Side-chain edits in a nanobody designed against DnaJ-like protein subfamily C member 3

The target was DnaJ-like protein subfamily C member 3, in whole or in part: MRTFNQFFSPLHLIFFGLELRIVVVSSKLSSVEIENHLEQGRKLLSSGQLSDALTHYHAAVEGDPDNFLTYFKRATVFLAMGRSKSALPDLDRVLELKPDFFQARLQRGNLLLKQGRLDEAHIDYEAVVG

The starting nanobody, numbered sequentially along its chain, was: QVQLQESGGGLVQAGGSLRLSCAASRSISSFNLMNWYRQPPGMQRELVATIFPFGVTIYADSVKGRFTISRDRARNTVYLQMNSLKPEDTGVYYCNAIRLSIDGLDKYEYWGQGTQVTVSS

This is the structural model for those sequences.
């Protein structure tokens, strides 16, 4: 009678876990693919095609989630579409990654002020000047 | 091209008041913020006051309670009301404006030529 434990050794579990980590790491877009999305997004934004630009910036964020610039570009499109609630989480992420990014401090300050969040807006405005 | 022109500087005794004006060649509503800076003799230029589009103002600690930044959109002018002046307030005062591009990535900065403020003891 064979038991289930005969088919799982500590070494097999380690290999299995290593393979899973490798698969997860390899799911990110290449730098060329990300640059293509950013360039297409820029062209579409400059032509006023906001929804199409947003699609490319979604892909750029997913492929490069530690790059503050991908979030800032997506936030800019959300703001151009009048979608303030969608822009705010992206501006939060920009400032988590790069706290001294002047443009994001100013944009988030303006957005928070419009929402009546005056103390939070003041913090961002102080960072713009400071 | 954007031009900023300061006026209202001069000689004043300590405890006195001055109002500086900064006239802009385009609508001040097009700027994302406007600043007053000053350069004391032999020192680096330092920020004095800032006004943001929706009316938030920020001041350097050294001028809080004495200086007030304001604007008149109809006259395309930003003001600095300076009260209770001290000799330490002596310097060249510069108007500054910042505009961001539509995508928010580019920053355009404009400076006036400066106006001298001298506070005698």
């Amino acid at each position: 009678m064979r038991t289930f434990n005969q088919f799982f050794s500590p070494l097999h579990l380690i290999f299995f876990g290593l393979e899973l980590r490798i698969v997860v790491v390899s799911s990110k877009l290449s730098s060329v693919e990300i640059e293509n999305h950013l360039e297409q997004g820029r062209k579409l934004l400059s032509s006023g095609q906001l929804s199409d630009a947003l699609t490319h910036y979604h892909a750029a964020v997913e492929g490069d989630p530690d790059n503050f610039l991908t979030y800032f570009k997506r936030a800019t499109v959300f703001l151009a579409m009048g979608r303030s609630k969608s822009a705010l989480p992206d501006l939060d992420r920009v400032l988590e990654l790069k706290p001294d990014f002047f443009q994001a401090r100013l944009q988030r300050g303006n957005l928070l002020l419009k929402q009546g969040r005056l103390d939070e807006a003041h913090i961002d405005y102080e960072a713009v000047v400071g | 091209q954007v031009q900023l022109q300061e006026s209202g500087g001069g000689l004043v005794q300590a405890g006195g008041s001055l109002r500086l004006s900064c006239a802009a060649s385009r609508s001040i509503s097009s700027f994302n913020l406007m600043n007053w800076y000053r350069q004391p003799p032999g020192m680096q230029r330092e920020l004095v006051a800032t006004i943001f589009p929706f009316g938030v103002t920020i001041y350097a600690d050294s001028v809080k309670g004495r200086f007030t930044i304001s604007r008149d959109r109809a006259r395309n002018t930003v003001y600095l009301q300076m009260n209770s002046l001290k000799p330490e307030d002596t310097g060249v005062y510069y108007c500054n404006a910042i505009r961001l591009s539509i995508d928010g990535l580019d920053k355009y900065e404009y400076w006036g030529q400066g106006t001298q403020v001298t506070v005698s003891s």

All structures were computed, and every outcome rests on a prediction of the interface, with no affinity measured.

The first mutant, with leucine in place of Ile58 in CDR2 and glycine in place of Asp103 in CDR3, was a poorer predicted binder than the starting design. Leu58 kept isoleucine's packing against the target's Tyr125, Glu126 and Val129 but lost His122. Gly103 lacked aspartate's backbone hydrogen bond to target Thr76, perhaps because glycine loosened the loop. Either edit could have been responsible.

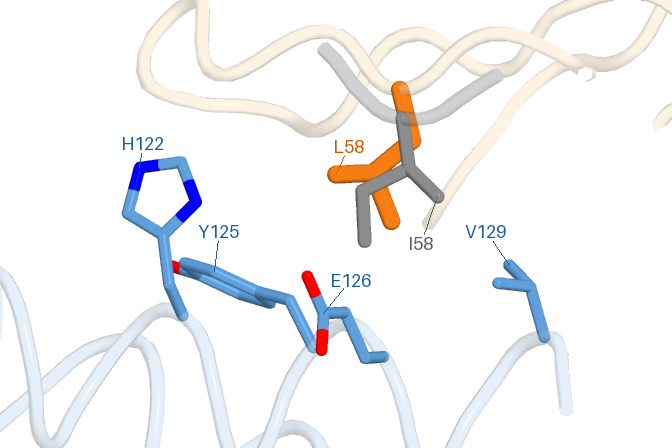
Leucine in place of Ile58 beside target His122, Tyr125, Glu126 and Val129, with the old side chain gray, the new one orange and target residues blue. These views use one predicted model apiece and draw its polar contacts as dashes; the text counts only contacts that most of the models share.

Leucine in place of Thr50 in CDR2, with asparagine in place of Leu105 in CDR3, was predicted to impair binding severely. Thr50 had rested on target Val129, while Leu105 had packed against target Phe72 and Lys73 and made a backbone hydrogen bond to Gln103. The mutant could not be placed reliably, though a polar amide plausibly suited that aromatic ring and lysine stem badly.

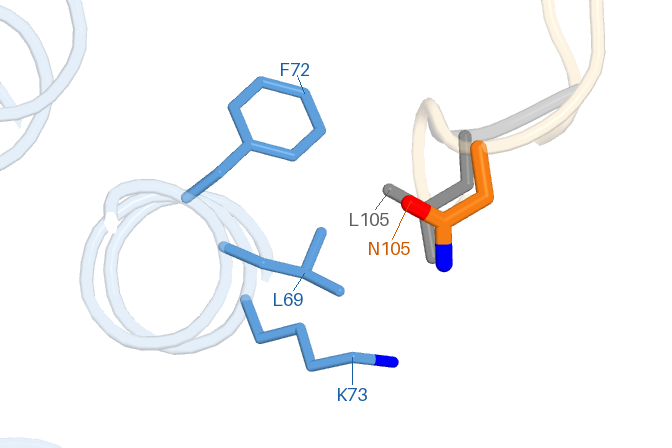
Asparagine in place of Leu105, laid onto the earlier design's pose, near target Leu69, Phe72 and Lys73.

Tryptophan in place of Phe52 in CDR2 and arginine in place of Lys107 in CDR3 gave a far poorer predicted binder. Phe52 had lain against target Leu106, Tyr125, Val128 and Val129, whereas Trp52 met only Leu113 and Tyr125, and the binder's Ile58 lost Glu126 and Val129. Arg107, like lysine, packed on target Phe102, so the larger ring at 52 seemed the likelier cause.

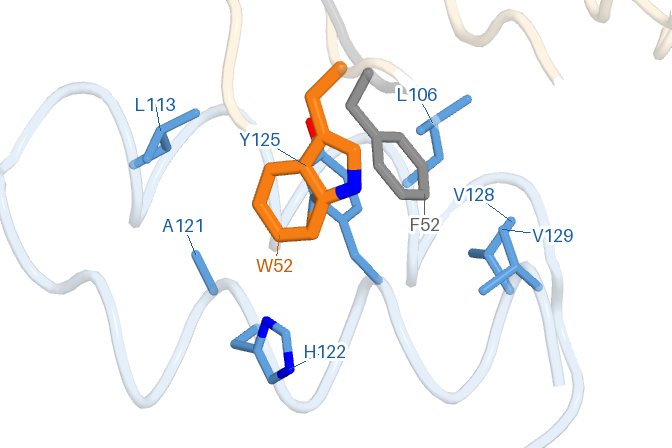
Tryptophan in place of Phe52 among target Leu106, Leu113, Tyr125, Val128 and Val129.

With tryptophan in place of Leu33 in CDR1 and glutamate in place of Phe52, the next mutant was also a much poorer predicted binder. No dependable model of the complex emerged. Glutamate would have brought a charge into a hydrophobic patch, while tryptophan added bulk where leucine had only grazed target Phe102, Leu106 and Val128.

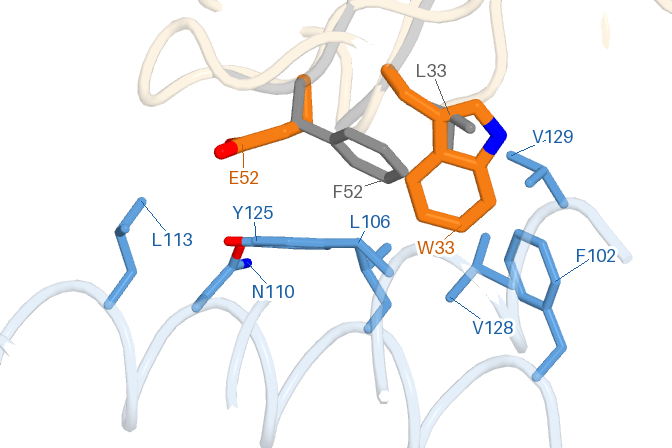
Glutamate in place of Phe52 and tryptophan in place of Leu33, laid onto the earlier design's pose, near target Phe102, Leu106, Tyr125 and Val128.

Phenylalanine in place of both Thr50 and Val56 in CDR2 left predicted binding about the same. Phe50 still met target Val129, and Phe56 added His122 to valine's contacts with Leu113 and Tyr125. Losses may have offset this gain, since the binder's Asn32, Leu47 and Phe54 parted from target Leu106, Val129 and Leu113, respectively.

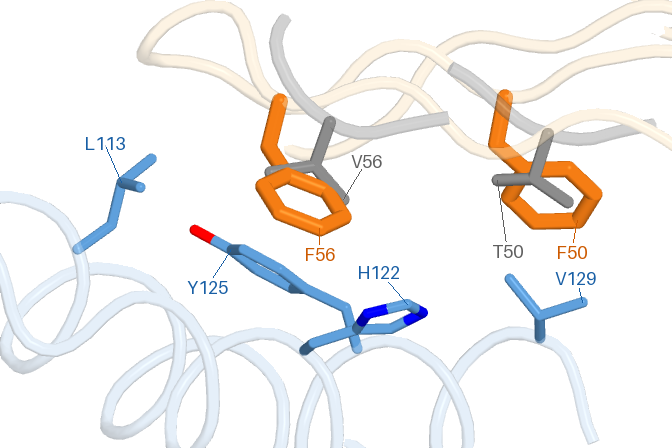
Phenylalanine in place of Val56 and Thr50, with target Leu113, His122, Tyr125 and Val129.

Leucine in place of Pro53 in CDR2, together with phenylalanine in place of Lys107, was predicted to improve binding, and this mutant became the best design so far. Neither residue at 53 touched the target consistently. Phe107 packed on target Phe102 as lysine had, and the binder's Leu100 replaced Ile98 against that ring. Removing a charge or freeing the CDR2 backbone might have helped, but the contacts did not settle the cause.

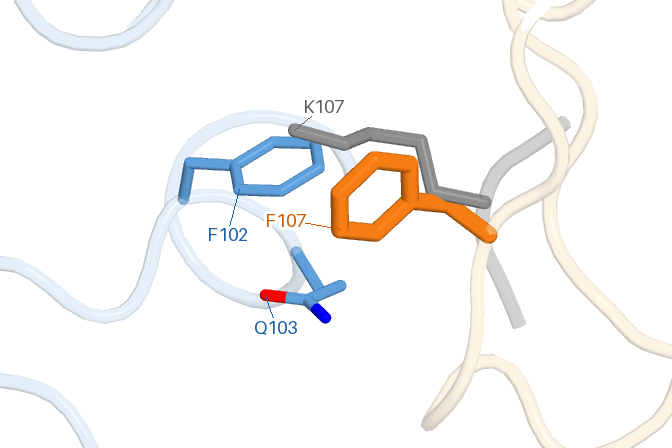
Phenylalanine in place of Lys107 beside target Phe102 and Gln103.

On that background, leucine in place of Phe54 in CDR2 and valine in place of Leu105 gave a better predicted binder, which became the best design so far. Leu54 kept the ring's contacts with target Asn110 and Lys114 and reached Leu113, which Phe54 no longer touched in the parent design. Val105 preserved packing on target Leu69, Phe72 and Lys73 and the backbone bond to Gln103. The smaller hydrophobic side chains may have fitted more comfortably, although neither was tested alone.

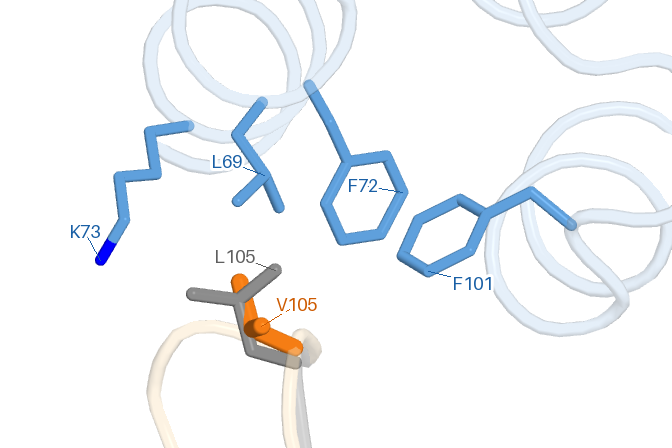
Valine in place of Leu105 among target Leu69, Phe72, Lys73 and Phe101.

Relative to this design, leucine in place of Val56 and asparagine in place of Gly104 in CDR3 made little difference to predicted binding. Leu56 extended to target His122, and Asn104 packed on target Phe72 and Thr76, where glycine had made scant contact. However, the binder's Phe52 lost target Val129, and the edits were not kept.

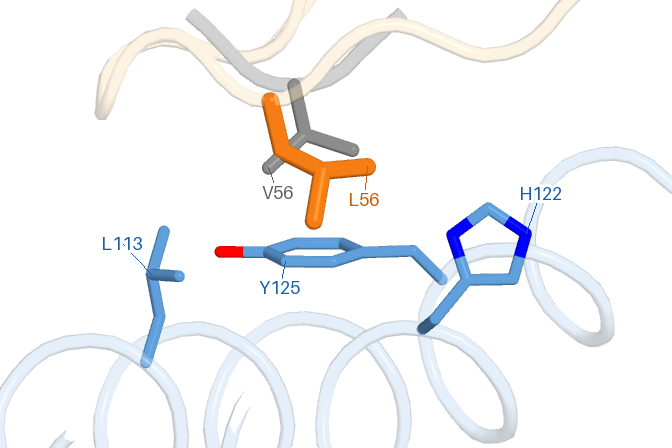
Leucine in place of Val56 beside target Leu113, His122 and Tyr125.

Predicted binding was likewise essentially unchanged with proline in place of Val56 and valine in place of Ile58. Pro56 still met target Leu113 and Tyr125, and Val58 still met Tyr125, Glu126 and Val129, although the binder's Phe52 again lost Val129. Compact nonpolar side chains apparently sufficed at both positions.

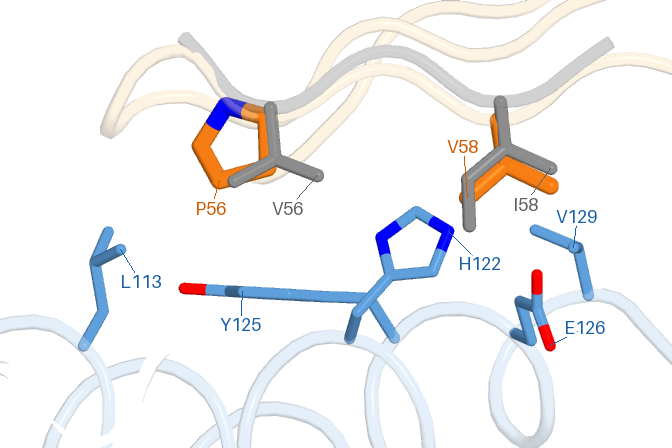
Valine in place of Ile58 and proline in place of Val56, with target Leu113, Tyr125, Glu126 and Val129.

A mutant carrying phenylalanine in place of Ile58 and valine in place of Leu100 in CDR3 was predicted to impair binding. Phe58 gained target His122, but the binder's framework Leu47 lost Val129. Leu100 had spanned target Phe102 and Leu106, whereas the shorter valine only brushed Leu106. Both lost reach at 100 and altered shape at 58 may have contributed.

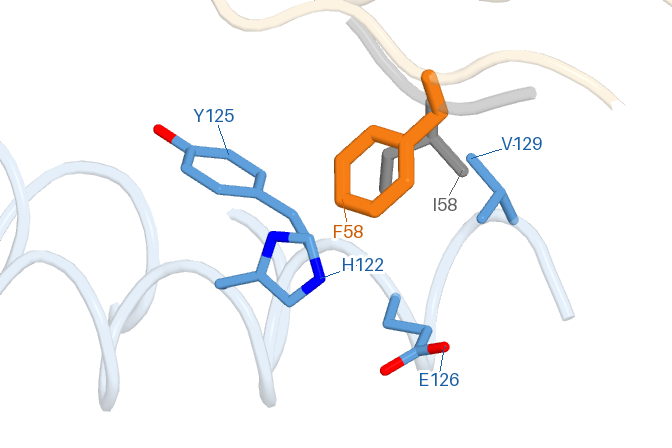
Phenylalanine in place of Ile58 beside target His122, Tyr125, Glu126 and Val129.

Glutamine in place of Ile102 in CDR3 and histidine in place of Phe107 yielded a comparable predicted binder. Both isoleucine and glutamine merely skimmed target Leu45, Ser46 and Thr76, suggesting that polarity mattered little there. His107 maintained the packing on target Phe102, which the binder's Ile98 also rejoined.

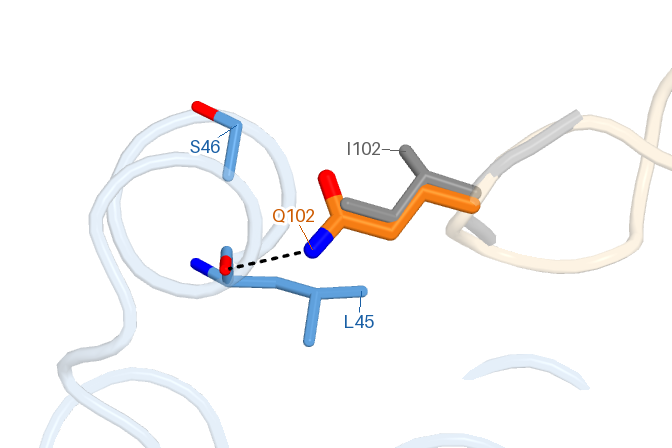
Glutamine in place of Ile102 near target Leu45 and Ser46.

Phenylalanine in place of Asn32 in CDR1, with methionine in place of Ile98 in CDR3, produced a poorer predicted binder than the best design so far. Phe32 added target Phe102 to asparagine's contact with Leu106, while Met98, like isoleucine, hardly touched Phe102. The binder's Leu54 lost target Lys114, so the new ring may have displaced CDR2, but the contacts gave no clear explanation.

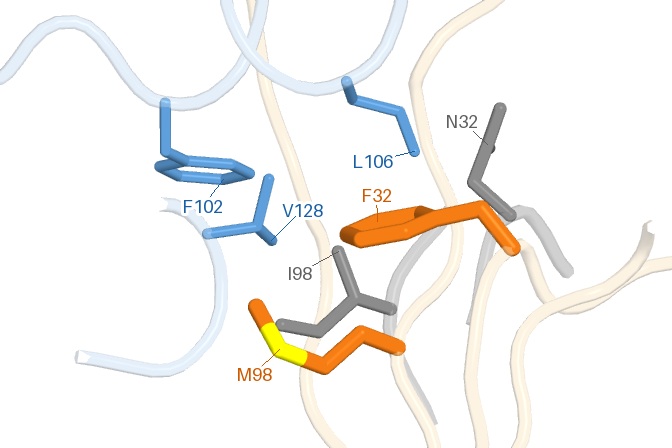
Phenylalanine in place of Asn32 and methionine in place of Ile98, near target Phe102, Leu106 and Val128.

The mutant with phenylalanine in place of Leu100 and alanine in place of Gly104 showed no clear change in predicted binding. Phe100 retained target Phe102 and Leu106 and added Gln103, and Ala104 settled against target Phe72, while the binder's Asn32 lost Leu106. Position 100 thus appeared to accept a larger hydrophobic residue without obvious benefit.

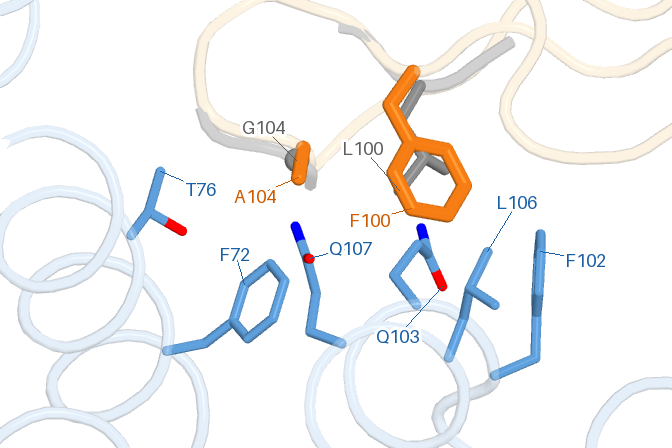
Phenylalanine in place of Leu100 and alanine in place of Gly104, with target Phe72, Phe102, Gln103 and Leu106.

Leucine in place of Phe52 and methionine in place of Ile58 were together predicted to impair binding. Of the target residues that Phe52 had covered, Leu52 kept only Tyr125. Met58 lost target Glu126, and the binder's Leu100 lost Leu106. Hydrophobicity alone seemed insufficient here, as larger, smaller and charged replacements for Phe52 had all appeared in poorer predicted binders.

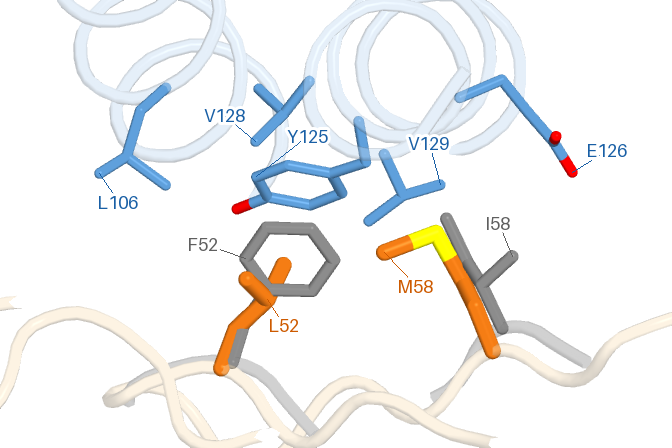
Methionine in place of Ile58 and leucine in place of Phe52, with target Leu106, Tyr125, Glu126, Val128 and Val129.

Isoleucine in place of Thr50 and leucine in place of Asp103 also made a poorer predicted binder. Ile50 stayed on target Val129, though the binder's Phe52 lost it. In the best design so far, Asp103 formed a salt bridge with target Lys73 alongside its backbone bond to Thr76. Leu103 gave up both and packed on target Arg42 and Leu45, probably an inadequate exchange.

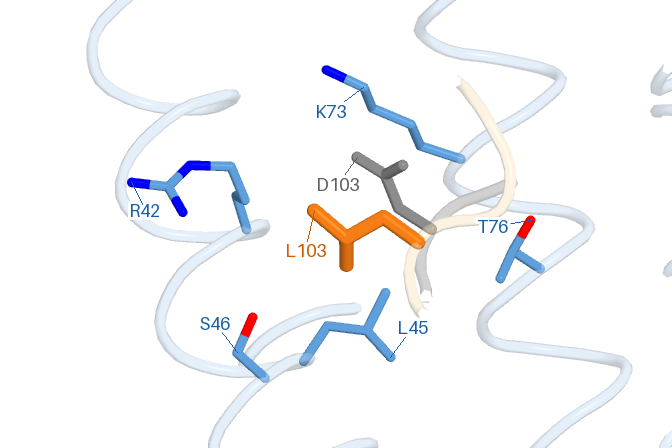
Leucine in place of Asp103 among target Arg42, Leu45, Lys73 and Thr76.

Glutamate in place of Asp103, with alanine in place of Phe107, left predicted binding roughly where it was. Glu103 preserved the bonds to target Lys73 and Thr76, and added packing on Arg42 and a hydrogen bond to Tyr57. Ala107 still touched target Phe102. Unless the edits offset each other, either acid served at 103 and a ring was dispensable at 107.

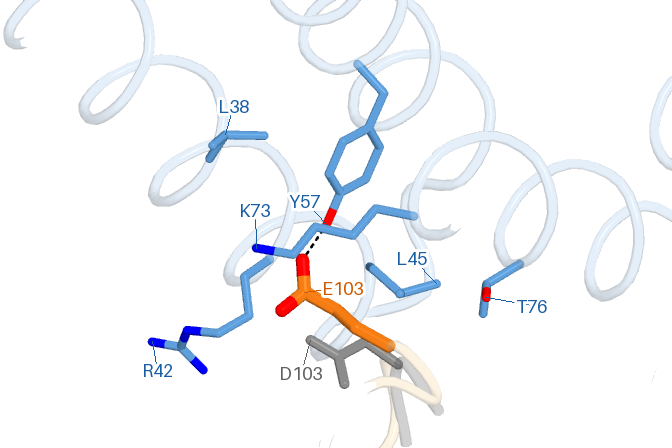
Glutamate in place of Asp103 among target Arg42, Tyr57, Lys73 and Thr76.

The best design overall came from the seventh mutant and carried Leu53, Leu54, Val105 and Phe107. It was a far better predicted binder than the starting nanobody, with a confidently modelled interface, and its sequence was: QVQLQESGGGLVQAGGSLRLSCAASRSISSFNLMNWYRQPPGMQRELVATIFLLGVTIYADSVKGRFTISRDRARNTVYLQMNSLKPEDTGVYYCNAIRLSIDGVDFYEYWGQGTQVTVSS

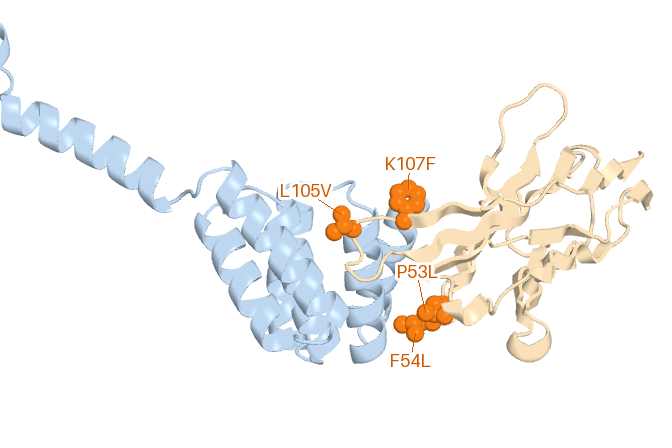
The whole final complex, with the target pale blue, the binder pale orange and side chains that differ from the start as orange spheres.

Taken together, the predictions favored well-fitted hydrophobic packing on the target's helices, supported by an acidic residue, although the paired edits left each preference an inference. In CDR2, they favored phenylalanine at 52 against target Leu106, Tyr125, Val128 and Val129, leucine at 54 against Asn110, Leu113 and Lys114, and a beta-branched isoleucine or valine at 58 against Tyr125, Glu126 and Val129. In CDR3, they favored leucine or phenylalanine at 100 across target Phe102 and Leu106, aspartate or glutamate at 103 beside Lys73, and a compact hydrophobic residue at 105 against Leu69, Phe72 and Lys73.

Binder position 56 tolerated varied nonpolar residues, 107 tolerated varied uncharged ones, and 102 and 104 also accepted change. The predictions argued against replacing Phe52, shortening Leu100, removing the acid at 103 or making 105 polar, and gave no reason to add bulk at 32, 33 or 50 simply to touch more of the target.